Fitting an antibody to a V-set domain from Testudinoidea

The chemical problem at this site was to satisfy greasy and charged groups with a single binding surface. Its strands mixed aliphatic side chains with hydroxyls and acids, while its loops carried several basic residues. Covering nonpolar surface generally pays, but covering a charge without giving it a partner is costly. The target was an immunoglobulin V-set domain-containing protein from Testudinoidea, possibly just one domain of it, and the binder was an antibody Fv. All structures and binding outcomes here were predicted by computation, and none came from an assay.

Target sequence: MAQSQPQEWGLAMGRAMELSGILGGSVTFPLEIPAAEQFEIAAWTVNTNSLVTVTPGKPPNVVLIDKKNYHGRLRILDESYSLQITHLRMEDTGQYRADVNTDKGSVTKRFTLRVYSKSALTQQGALLYPMSPFCTSL

Starting heavy (VH) and light (VL) sequences: VH: QVQLVESGGGLVKPGGSLRLSCVSSGFKFRTYHMSWVRQAPGGGLEWVANIFFNGNDIYYVDSVKGRFTSSRDNTKNSLFLQLNSLRAEDTGIYYCTRINNGLDNWGQGTLVTVSS VL: DVVLTQSPLSLPVILGQPASISCRSSQSLQNGYGDNYLNWFQQRPGQSPRRLIYKASNRDSGVPERFSGSGSGTDFTLEISRVEAEDVGIYYCMQDLENLYTFGQGTKVEIK

Co-folded model of the target and the binder:
């Protein structure tokens, strides 16, 4: 019936990095490519929609896929190829994914972004970290 | 030396199907997005589809959405285009192309003829 | 939809003389980083298209120096400084700003 590997049983798929942003602010999705690996390409998606693809360059070569929803608010950092969203909106909340190739192989990196208003953060008592299922169980 | 070799074209009646293949060599196929472009008889070029390096994201021109499906097998350096519900206006030469800051390499094309 | 309009559609040329092809886009092809996503292709009779220029002004490897691209935003030009006999064919502009590419109608270049 079920797979015997605990990691394959959905735990690996739940290891998204939790990120928080404040309405109108900025957030960076760190790609964290190991220094020993040569970056080849990344494709960024939110939920099920493609945002941008990136290939090496000075500056990075960027192809914008979602021109309308993010309208000039996407940046790719020169040194790390990390994605940055500026002027955050509430609808930027979502599940982000980077599909990355390096000379050593392929990796998928997952992020959960939640955007808070300043009022909501004040009412939550200065909790700036996104809530995770593990944290709520404490 | 980048090479792209298309196959699978032929004569088919309207409503029929064809499966186009493109075998690549001379580059690390798995690190490139790929594209299909077609050329009508005596006409210009029309972009058909883009497929991302990992096969997860695929974009189509509106006129083929729901009828054409692109796919890839990175272990075989191969790109595919399934053509279903073919119409006369789909007639043309279909090119496999590599995306690298635009369409930097083109195959020789495979002819698809849709005729009653 | 991004529409590319080439001018002229037919261009008779004299060997050794300059030639110029215009491509106008219905929308800006400049991204938020300053790059212009306009390409030029040459298709010689009986051959597949060959890329000449990418990002408006970058000559592809192996392309003769007599070919140059210029322009930004919505207006782009391909120039051939001294036309040679092998330059006969059809030239296309293409935009790749987003993942929905479009081509111009083509410009047929032929020796007068």
């Amino acid at each position: 019936m079920a797979q015997s590997q605990p990691q394959e049983w959905g735990l690996a798929m739940g290891r998204a990095m939790e990120l928080s942003g404040i309405l109108g602010g900025s957030v960076t999705f760190p790609l964290e490519i190991p220094a020993a690996e040569q970056f080849e390409i990344a494709a960024w998606t939110v939920n099920t929609n493609s945002l941008v693809t990136v290939t090496p360059g000075k500056p990075p070569n960027v192809v914008l896929i979602d021109k309308k929803n993010y309208h000039g608010r996407l940046r790719i950092l020169d040194e790390s190829y990390s994605l940055q969203i500026t002027h955050l909106r509430m609808e930027d909340t979502g599940q982000y994914r980077a599909d990355v190739n390096t000379d050593k192989g392929s990796v998928t990196k997952r992020f959960t972004l939640r955007v808070y208003s300043k009022s909501a953060l004040t009412q939550q008592g200065a909790l700036l970290y996104p809530m995770s299922p593990f944290c709520t169980s404490l | 030396q980048v090479q792209l070799v298309e196959s699978g074209g032929g004569l088919v009646k309207p409503g029929g199907s064809l499966r186009l293949s493109c075998v690549s060599s001379g580059f690390k196929f798995r690190t490139y997005h790929m594209s299909w472009v077609r050329q009508a008889p005596g006409g210009g070029l029309e972009w058909v589809a883009n497929i991302f390096f990992n096969g997860n994201d695929i974009y189509y021109v509106d006129s083929v959405k729901g009828r054409f499906t692109s796919s890839r097998d990175n272990t075989k350096n191969s790109l595919f285009l399934q053509l279903n519900s073919l119409r006369a206006e789909d007639t043309g030469i279909y090119y496999c192309t590599r995306i690298n800051n635009g369409l930097d390499n083109w195959g020789q094309g495979t002819l698809v003829t849709v005729s009653s | 939809d991004v529409v590319l309009t080439q001018s002229p559609l037919s261009l008779p040329v004299i060997l050794g003389q300059p030639a110029s092809i215009s491509c106008r886009s219905s929308q800006s092809l400049q991204n938020g980083y300053g790059d212009n996503y306009l390409n030029w292709f040459q298709q010689r009779p009986g051959q597949s298209p060959r890329r000449l220029i990418y990002k408006a002004s970058n000559r592809d490897s192996g392309v003769p120096e007599r070919f140059s691209g210029s322009g930004s935003g919505t207006d782009f030009t391909l120039e051939i400084s001294r036309v040679e006999a092998e330059d006969v064919g059809i030239y296309y502009c293409m935009q790749d700003l987003e993942n929905l590419y479009t081509f111009g109608q083509g410009t047929k270049v032929e020796i007068k």

Residues are numbered sequentially along each chain, not by an antibody convention. At the start, the heavy chain's CDR-H1 and CDR-H2 loops lay mainly against the target's strands, while the light chain reached target Val62, Lys67 and Leu74. Each design was built from the running best and compared with it, and its substitutions were kept only if it took over that place.

The first design put valine in place of heavy Phe53, a CDR-H2 residue that packed against target Ile41, Asp99 and Asn101. The modelled interaction got weaker, and no reliable binding arrangement emerged. Valine is hydrophobic but short, and probably could not span the surface that the ring had covered.

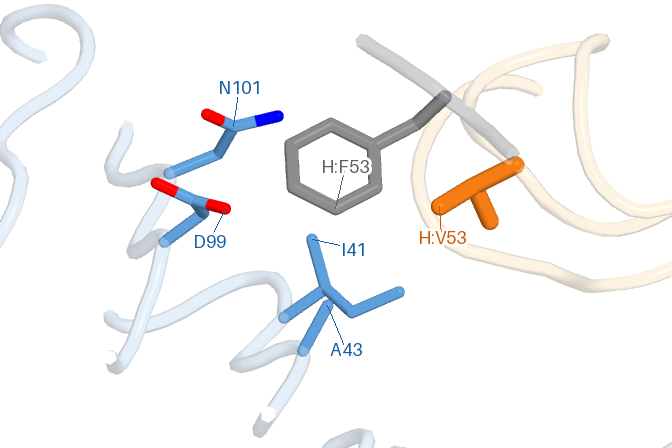
Valine in place of heavy Phe53 near target Ile41, Ala43, Asp99 and Asn101, with the old side chain gray, the new one orange and target residues blue. Each close-up shows one of several predicted models, with close polar atoms joined by dashes; the text counts only contacts that most of the models share.

Next came phenylalanine in place of light Leu97, in CDR-L3, where the leucine only grazed target Leu64 and Lys67. This was predicted to boost binding, and the design became the running best. The ring packed on target Lys67 and Lys68, and light Tyr37 also settled against Lys67, although light Glu98 lost its packing there. A lysine has a long hydrocarbon stem beneath its charge, and a flat ring plausibly made better use of it.

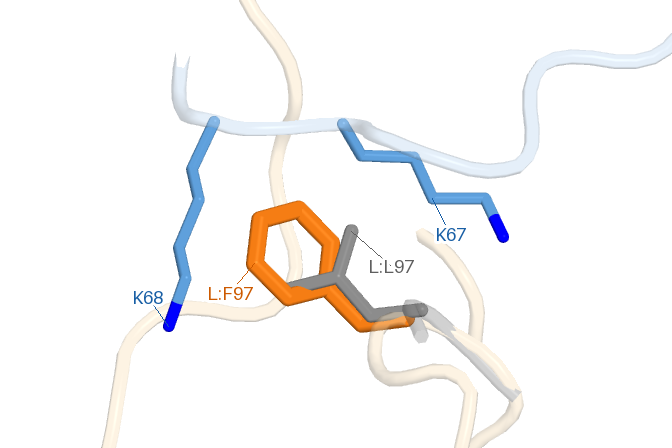
Phenylalanine in place of light Leu97 beside target Lys67 and Lys68, with the old binder laid onto the new pose.

Alanine was then tried in place of heavy Phe53, which now touched target Ala43 as well as Ile41, Asp99 and Asn101. The substitution was predicted to be strongly deleterious, and the model could not place the antibody with confidence. A lone methyl group presumably left most of this strand surface uncovered.

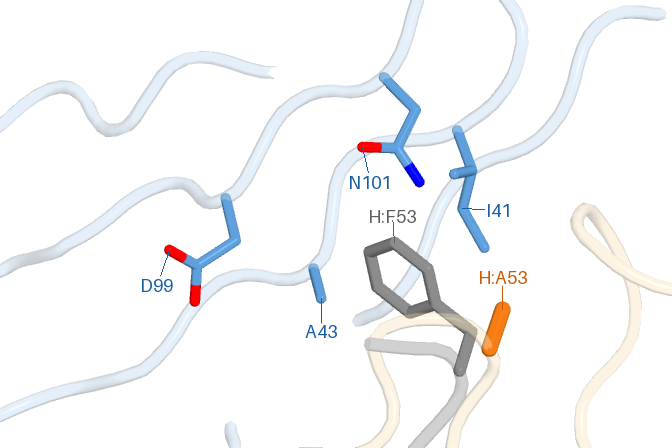
Alanine in place of heavy Phe53 near target Ile41, Ala43, Asp99 and Asn101.

In CDR-H1, tyrosine went in place of heavy Arg30, which formed a salt bridge with target Glu40 and a hydrogen bond to the backbone of target Thr102. By the model, this design was far less likely to bind. It had no dependable pose to inspect, but the loss of a positive partner for Glu40 was a likely cause.

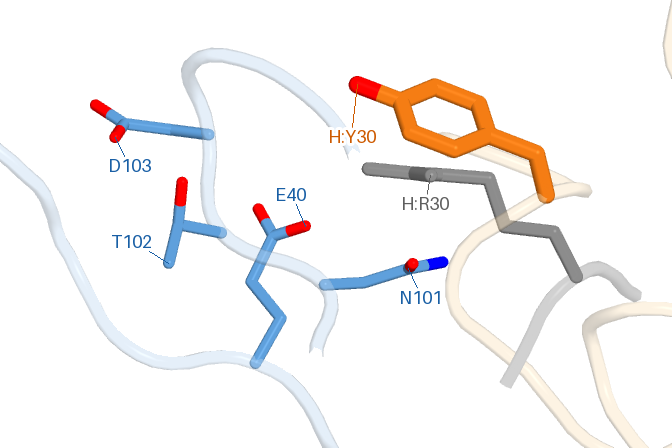
Tyrosine in place of heavy Arg30 near target Glu40, Asn101, Thr102 and Asp103.

A double substitution in CDR-H2 placed tyrosine at heavy Phe53 and glutamine at heavy Asp57. The phenylalanine had covered target Ile41, Ala43, Asp99 and Asn101, while the aspartate formed a salt bridge with target Arg97 but sat close to the like charge of target Asp99. The modelled interaction got stronger, and both changes entered the running best. Heavy Tyr53 packed on Ile41 and Ala43, and heavy Thr31 gained contact with Ile41. Heavy Gln57 hydrogen-bonded to target Ser50, while heavy Tyr59 lost its bond to that serine. Relief of the repulsion between acids may have helped, but this comparison could not divide the credit.

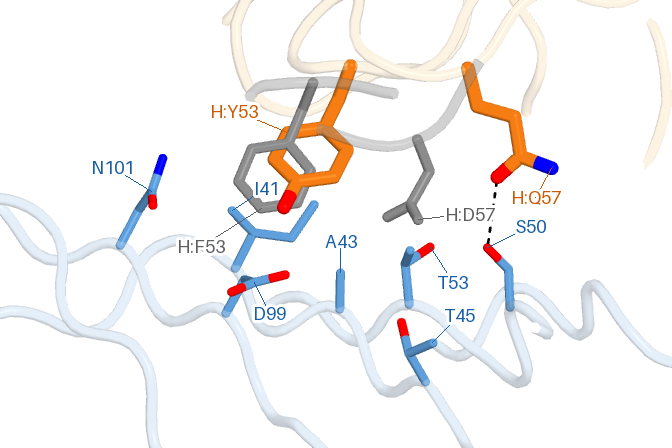
Tyrosine in place of heavy Phe53 and glutamine in place of heavy Asp57, near target Ile41, Ala43, Ser50 and Asp99.

Leucine was tried in place of heavy Phe52, the neighbouring CDR-H2 ring, which rested on target Ser50 and Ile65. The change was predicted to diminish binding. Leucine hardly reached either residue, and a salt bridge gained between heavy Lys28 and target Glu40 evidently did not compensate. The position seemed to need the ring's reach.

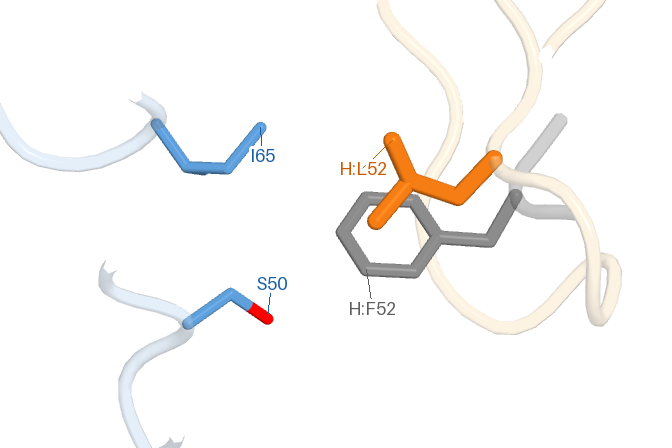
Leucine in place of heavy Phe52 beside target Ser50 and Ile65.

Another design put leucine in place of heavy Tyr53, which lay on target Ile41 and Ala43. This was predicted to be very harmful, and the complex had no trustworthy pose. Taken with valine and alanine, the result suggested that hydrophobicity alone was insufficient here and that a broad aromatic face mattered.

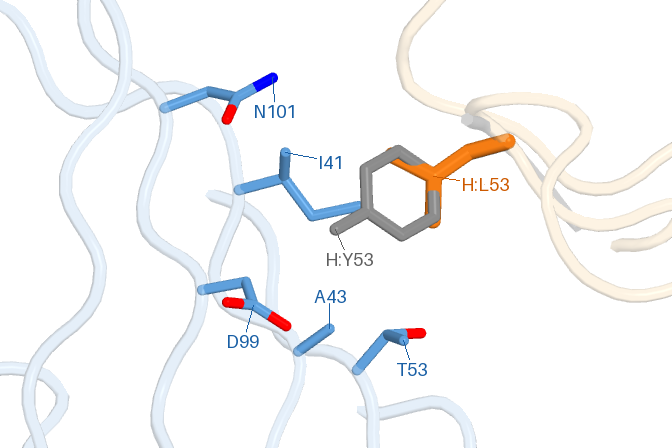
Leucine in place of heavy Tyr53, laid onto the earlier pose near target Ile41, Ala43 and Thr53.

Arginine in place of heavy Thr31 was then paired with tryptophan in place of light Tyr33. The threonine, in CDR-H1, packed on target Glu40 and Ile41. The tyrosine, in CDR-L1, packed on target Leu64, Gly72 and Leu74 and hydrogen-bonded to the Leu74 backbone. The modelled interaction got much weaker, with no convincing pose. Both replacements were larger and either might have crowded its site, so neither could be singled out.

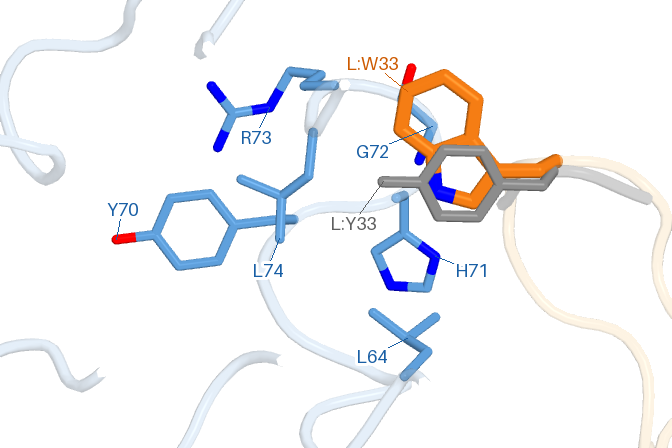
Tryptophan in place of light Tyr33, laid onto the earlier pose near target Leu64, Gly72 and Leu74.

Within the light chain, threonine in place of Gly32 accompanied tryptophan in place of Glu98. The glycine, in CDR-L1, just brushed target His71 and Gly72, and the glutamate, in CDR-L3, now formed a salt bridge with target Lys68. The pair was predicted to diminish binding sharply, and the antibody's placement became uncertain. Losing the charge pair could explain this, as could adding a branched side chain where the loop had none.

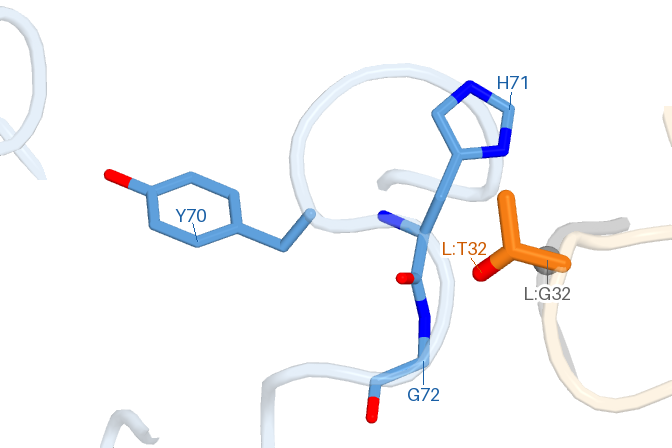
Threonine in place of light Gly32, laid onto the earlier pose near target Tyr70, His71 and Gly72.

Lysine was tried alone in place of heavy Thr31, the residue against target Glu40 and Ile41. The model made this design much less likely to bind. Lysine packed on Glu40 without forming a salt bridge and lost Ile41, although heavy Tyr53 gained a hydrogen bond to the target Asp99 backbone. A compact side chain probably fitted better here, and a nearby acid did not guarantee a useful charge pair.

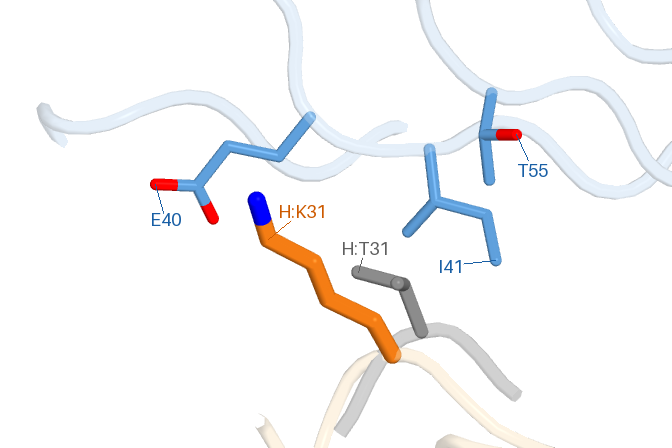
Lysine in place of heavy Thr31 near target Glu40, Ile41 and Thr55.

Two rings were then exchanged, with histidine in place of light Tyr33 and tryptophan in place of light Phe97. The tyrosine had engaged target Leu64, Gly72 and Leu74, and the phenylalanine target Lys67 and Lys68. Together the substitutions were predicted to be deleterious. Histidine kept only Gly72 and lacked the backbone hydrogen bond, while tryptophan kept only Lys67. Heavy His33 gained packing on target Val63, but the losses at either changed position may have outweighed it.

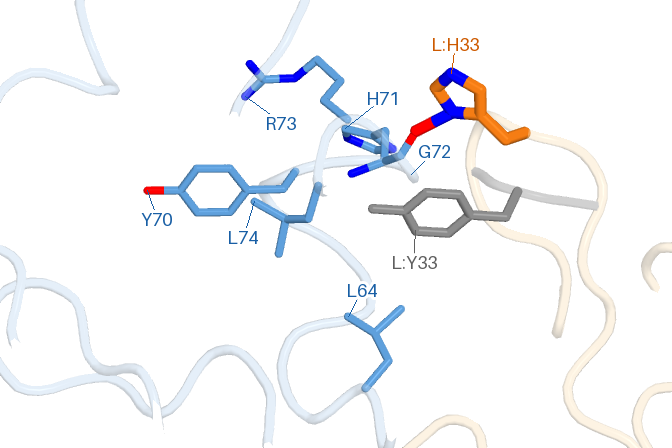
Histidine in place of light Tyr33 near target Leu64, Gly72 and Leu74.

Isoleucine followed in place of heavy Phe52, the ring on target Ser50 and Ile65. The modelled interaction weakened. Like leucine, isoleucine made only glancing contact with those residues, though heavy Tyr53 picked up target Thr53. Both aliphatic replacements appeared too small to fill the space.

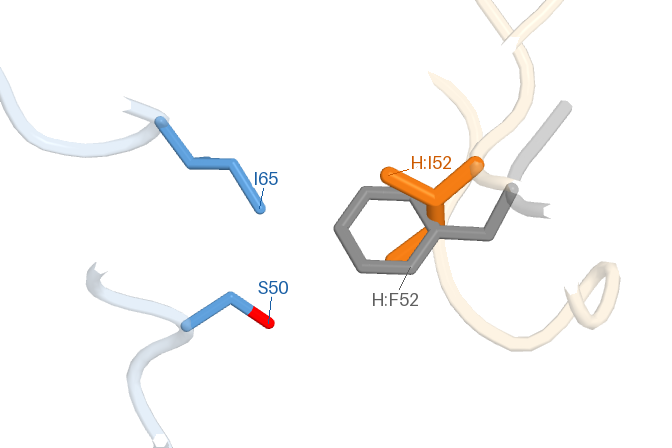
Isoleucine in place of heavy Phe52 beside target Ser50 and Ile65.

The original leucine was restored in place of light Phe97, which packed on target Lys67 and Lys68. This was predicted to be strongly harmful. Leucine retained Lys67 but lost Lys68, supporting the inference that phenylalanine's value lay in covering both lysines.

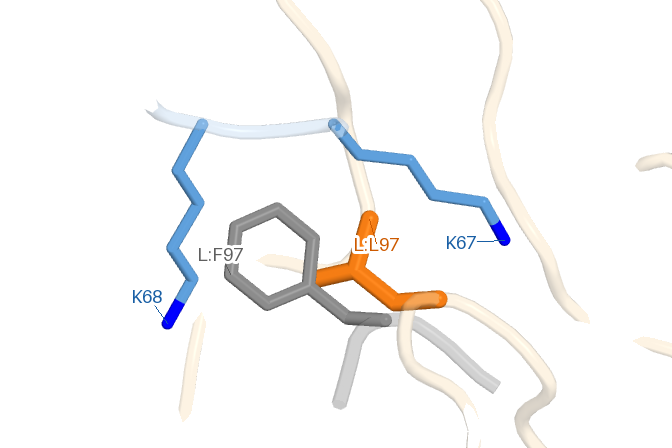
Leucine in place of light Phe97 beside target Lys67 and Lys68.

Glutamate in place of light Tyr33 came with leucine in place of light Asn99. The tyrosine had its contacts with target Leu64, Gly72 and Leu74, whereas the asparagine, in CDR-L3, scarcely met target Ile65. Predicted binding fell steeply. The pose shifted, leaving the glutamate against target Arg75 and the leucine against Ile65. New contacts appeared on the heavy chain, but heavy Phe52 lost target Ser50, light Tyr37 lost target Lys67, and light Phe97 lost target Lys68. An acid probably suited the tyrosine's largely nonpolar site poorly, although the leucine may have contributed.

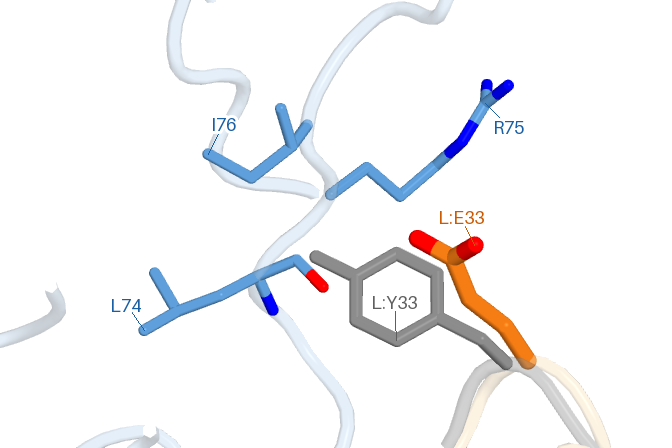
Glutamate in place of light Tyr33 near target Leu74, Arg75 and Ile76, with the old binder laid onto the new pose.

Phenylalanine in place of heavy Tyr53 removed just the hydroxyl from the ring on target Ile41 and Ala43. The design was less likely to bind, by the model. The ring kept both contacts and added target Asn101, and heavy Lys28 paired with target Glu40. However, heavy Gln57 lost its bond to target Ser50, and light Phe97 and Glu98 both lost target Lys68. This isolated a predicted benefit of tyrosine, perhaps through how it seated the antibody, since no hydrogen bond from its hydroxyl accounted for the difference.

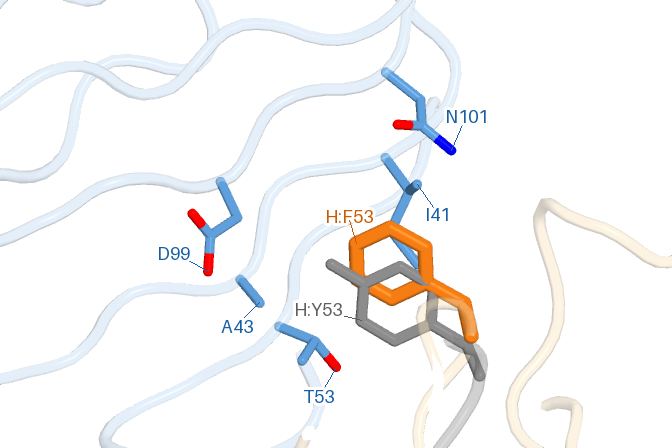
Phenylalanine in place of heavy Tyr53 near target Ile41, Ala43 and Asn101.

Leucine was next placed at light Gln30, a CDR-L1 residue with no persistent target contact. The substitution was predicted to be helpful and joined the running best. Leucine made no lasting contact either, so the contacts did not explain the gain.

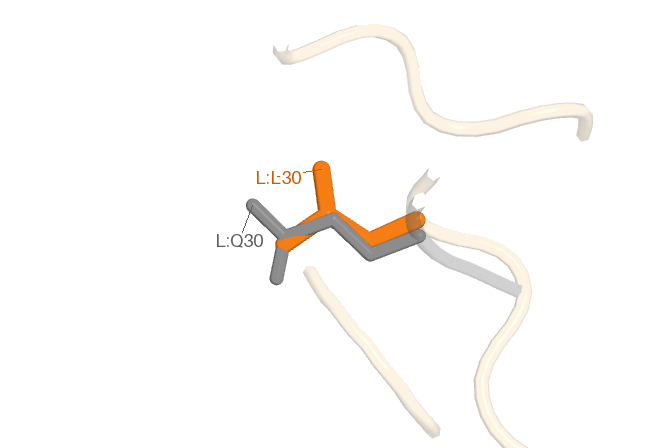
Leucine in place of light Gln30, with no target residue close enough to be drawn.

Leucine in place of light Tyr33 was combined with threonine in place of light Glu98. The tyrosine now touched target Leu138 in addition to Leu64, Gly72 and Leu74, and the glutamate paired with target Lys68. The modelled interaction got far weaker. In a shifted pose, the leucine lay against target Arg75 and the threonine only skimmed target Lys67. Light Tyr37 lost Lys67 and light Phe97 lost Lys68, while new contacts formed with target Asn61, Val63 and Ile65. Losing the tyrosine's anchorage, the salt bridge or both probably allowed the move.

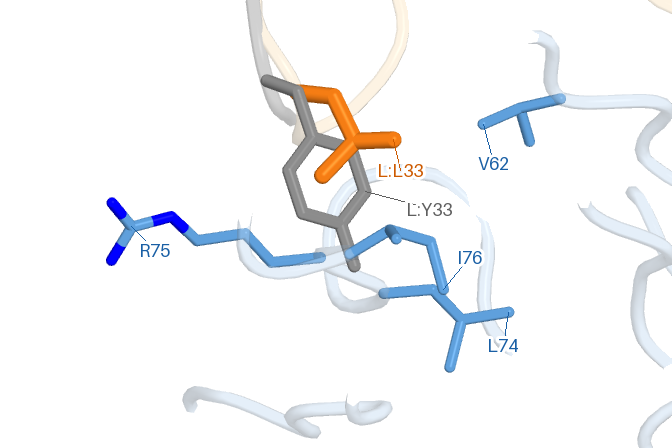
Leucine in place of light Tyr33 near target Val62, Leu74, Arg75 and Ile76, with the old binder laid onto the new pose.

The best design overall carried heavy Tyr53 and Gln57 with light Leu30 and Phe97. It was predicted to bind far better than the starting antibody, and its interface was modelled with confidence.

Final sequences: VH: QVQLVESGGGLVKPGGSLRLSCVSSGFKFRTYHMSWVRQAPGGGLEWVANIFYNGNQIYYVDSVKGRFTSSRDNTKNSLFLQLNSLRAEDTGIYYCTRINNGLDNWGQGTLVTVSS VL: DVVLTQSPLSLPVILGQPASISCRSSQSLLNGYGDNYLNWFQQRPGQSPRRLIYKASNRDSGVPERFSGSGSGTDFTLEISRVEAEDVGIYYCMQDFENLYTFGQGTKVEIK

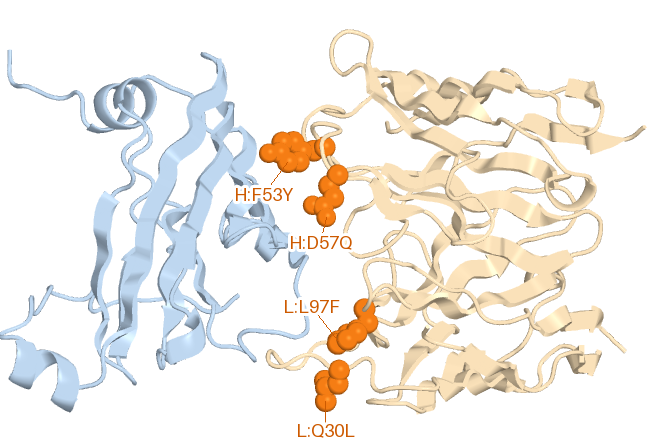
The whole final complex, with the target pale blue, the binder pale orange and side chains that differ from the start as orange spheres.

On the target's strands, the predictions favored an aromatic ring at heavy 53 over Ile41 and Ala43, with tyrosine ahead of phenylalanine, and phenylalanine at heavy 52 between Ser50 and loop residue Ile65. They favored arginine at heavy 30 to pair with target Glu40, and a compact threonine beside it at heavy 31. Glutamine at heavy 57 offered a neutral hydrogen bond to target Ser50, though it was never tested alone.

On the target's loops, the predictions favored phenylalanine at light 97 across Lys67 and Lys68. They also supported keeping glutamate at light 98 for target Lys68 and tyrosine at light 33 for the patch around target Leu74, though those positions were only changed in pairs. Leucine at light 30 was preferred for no evident reason. The changes to avoid, by these predictions, were aliphatic replacements for the interface rings, long basic side chains at heavy 31, and removal of the charged partners of target Glu40 and Lys68.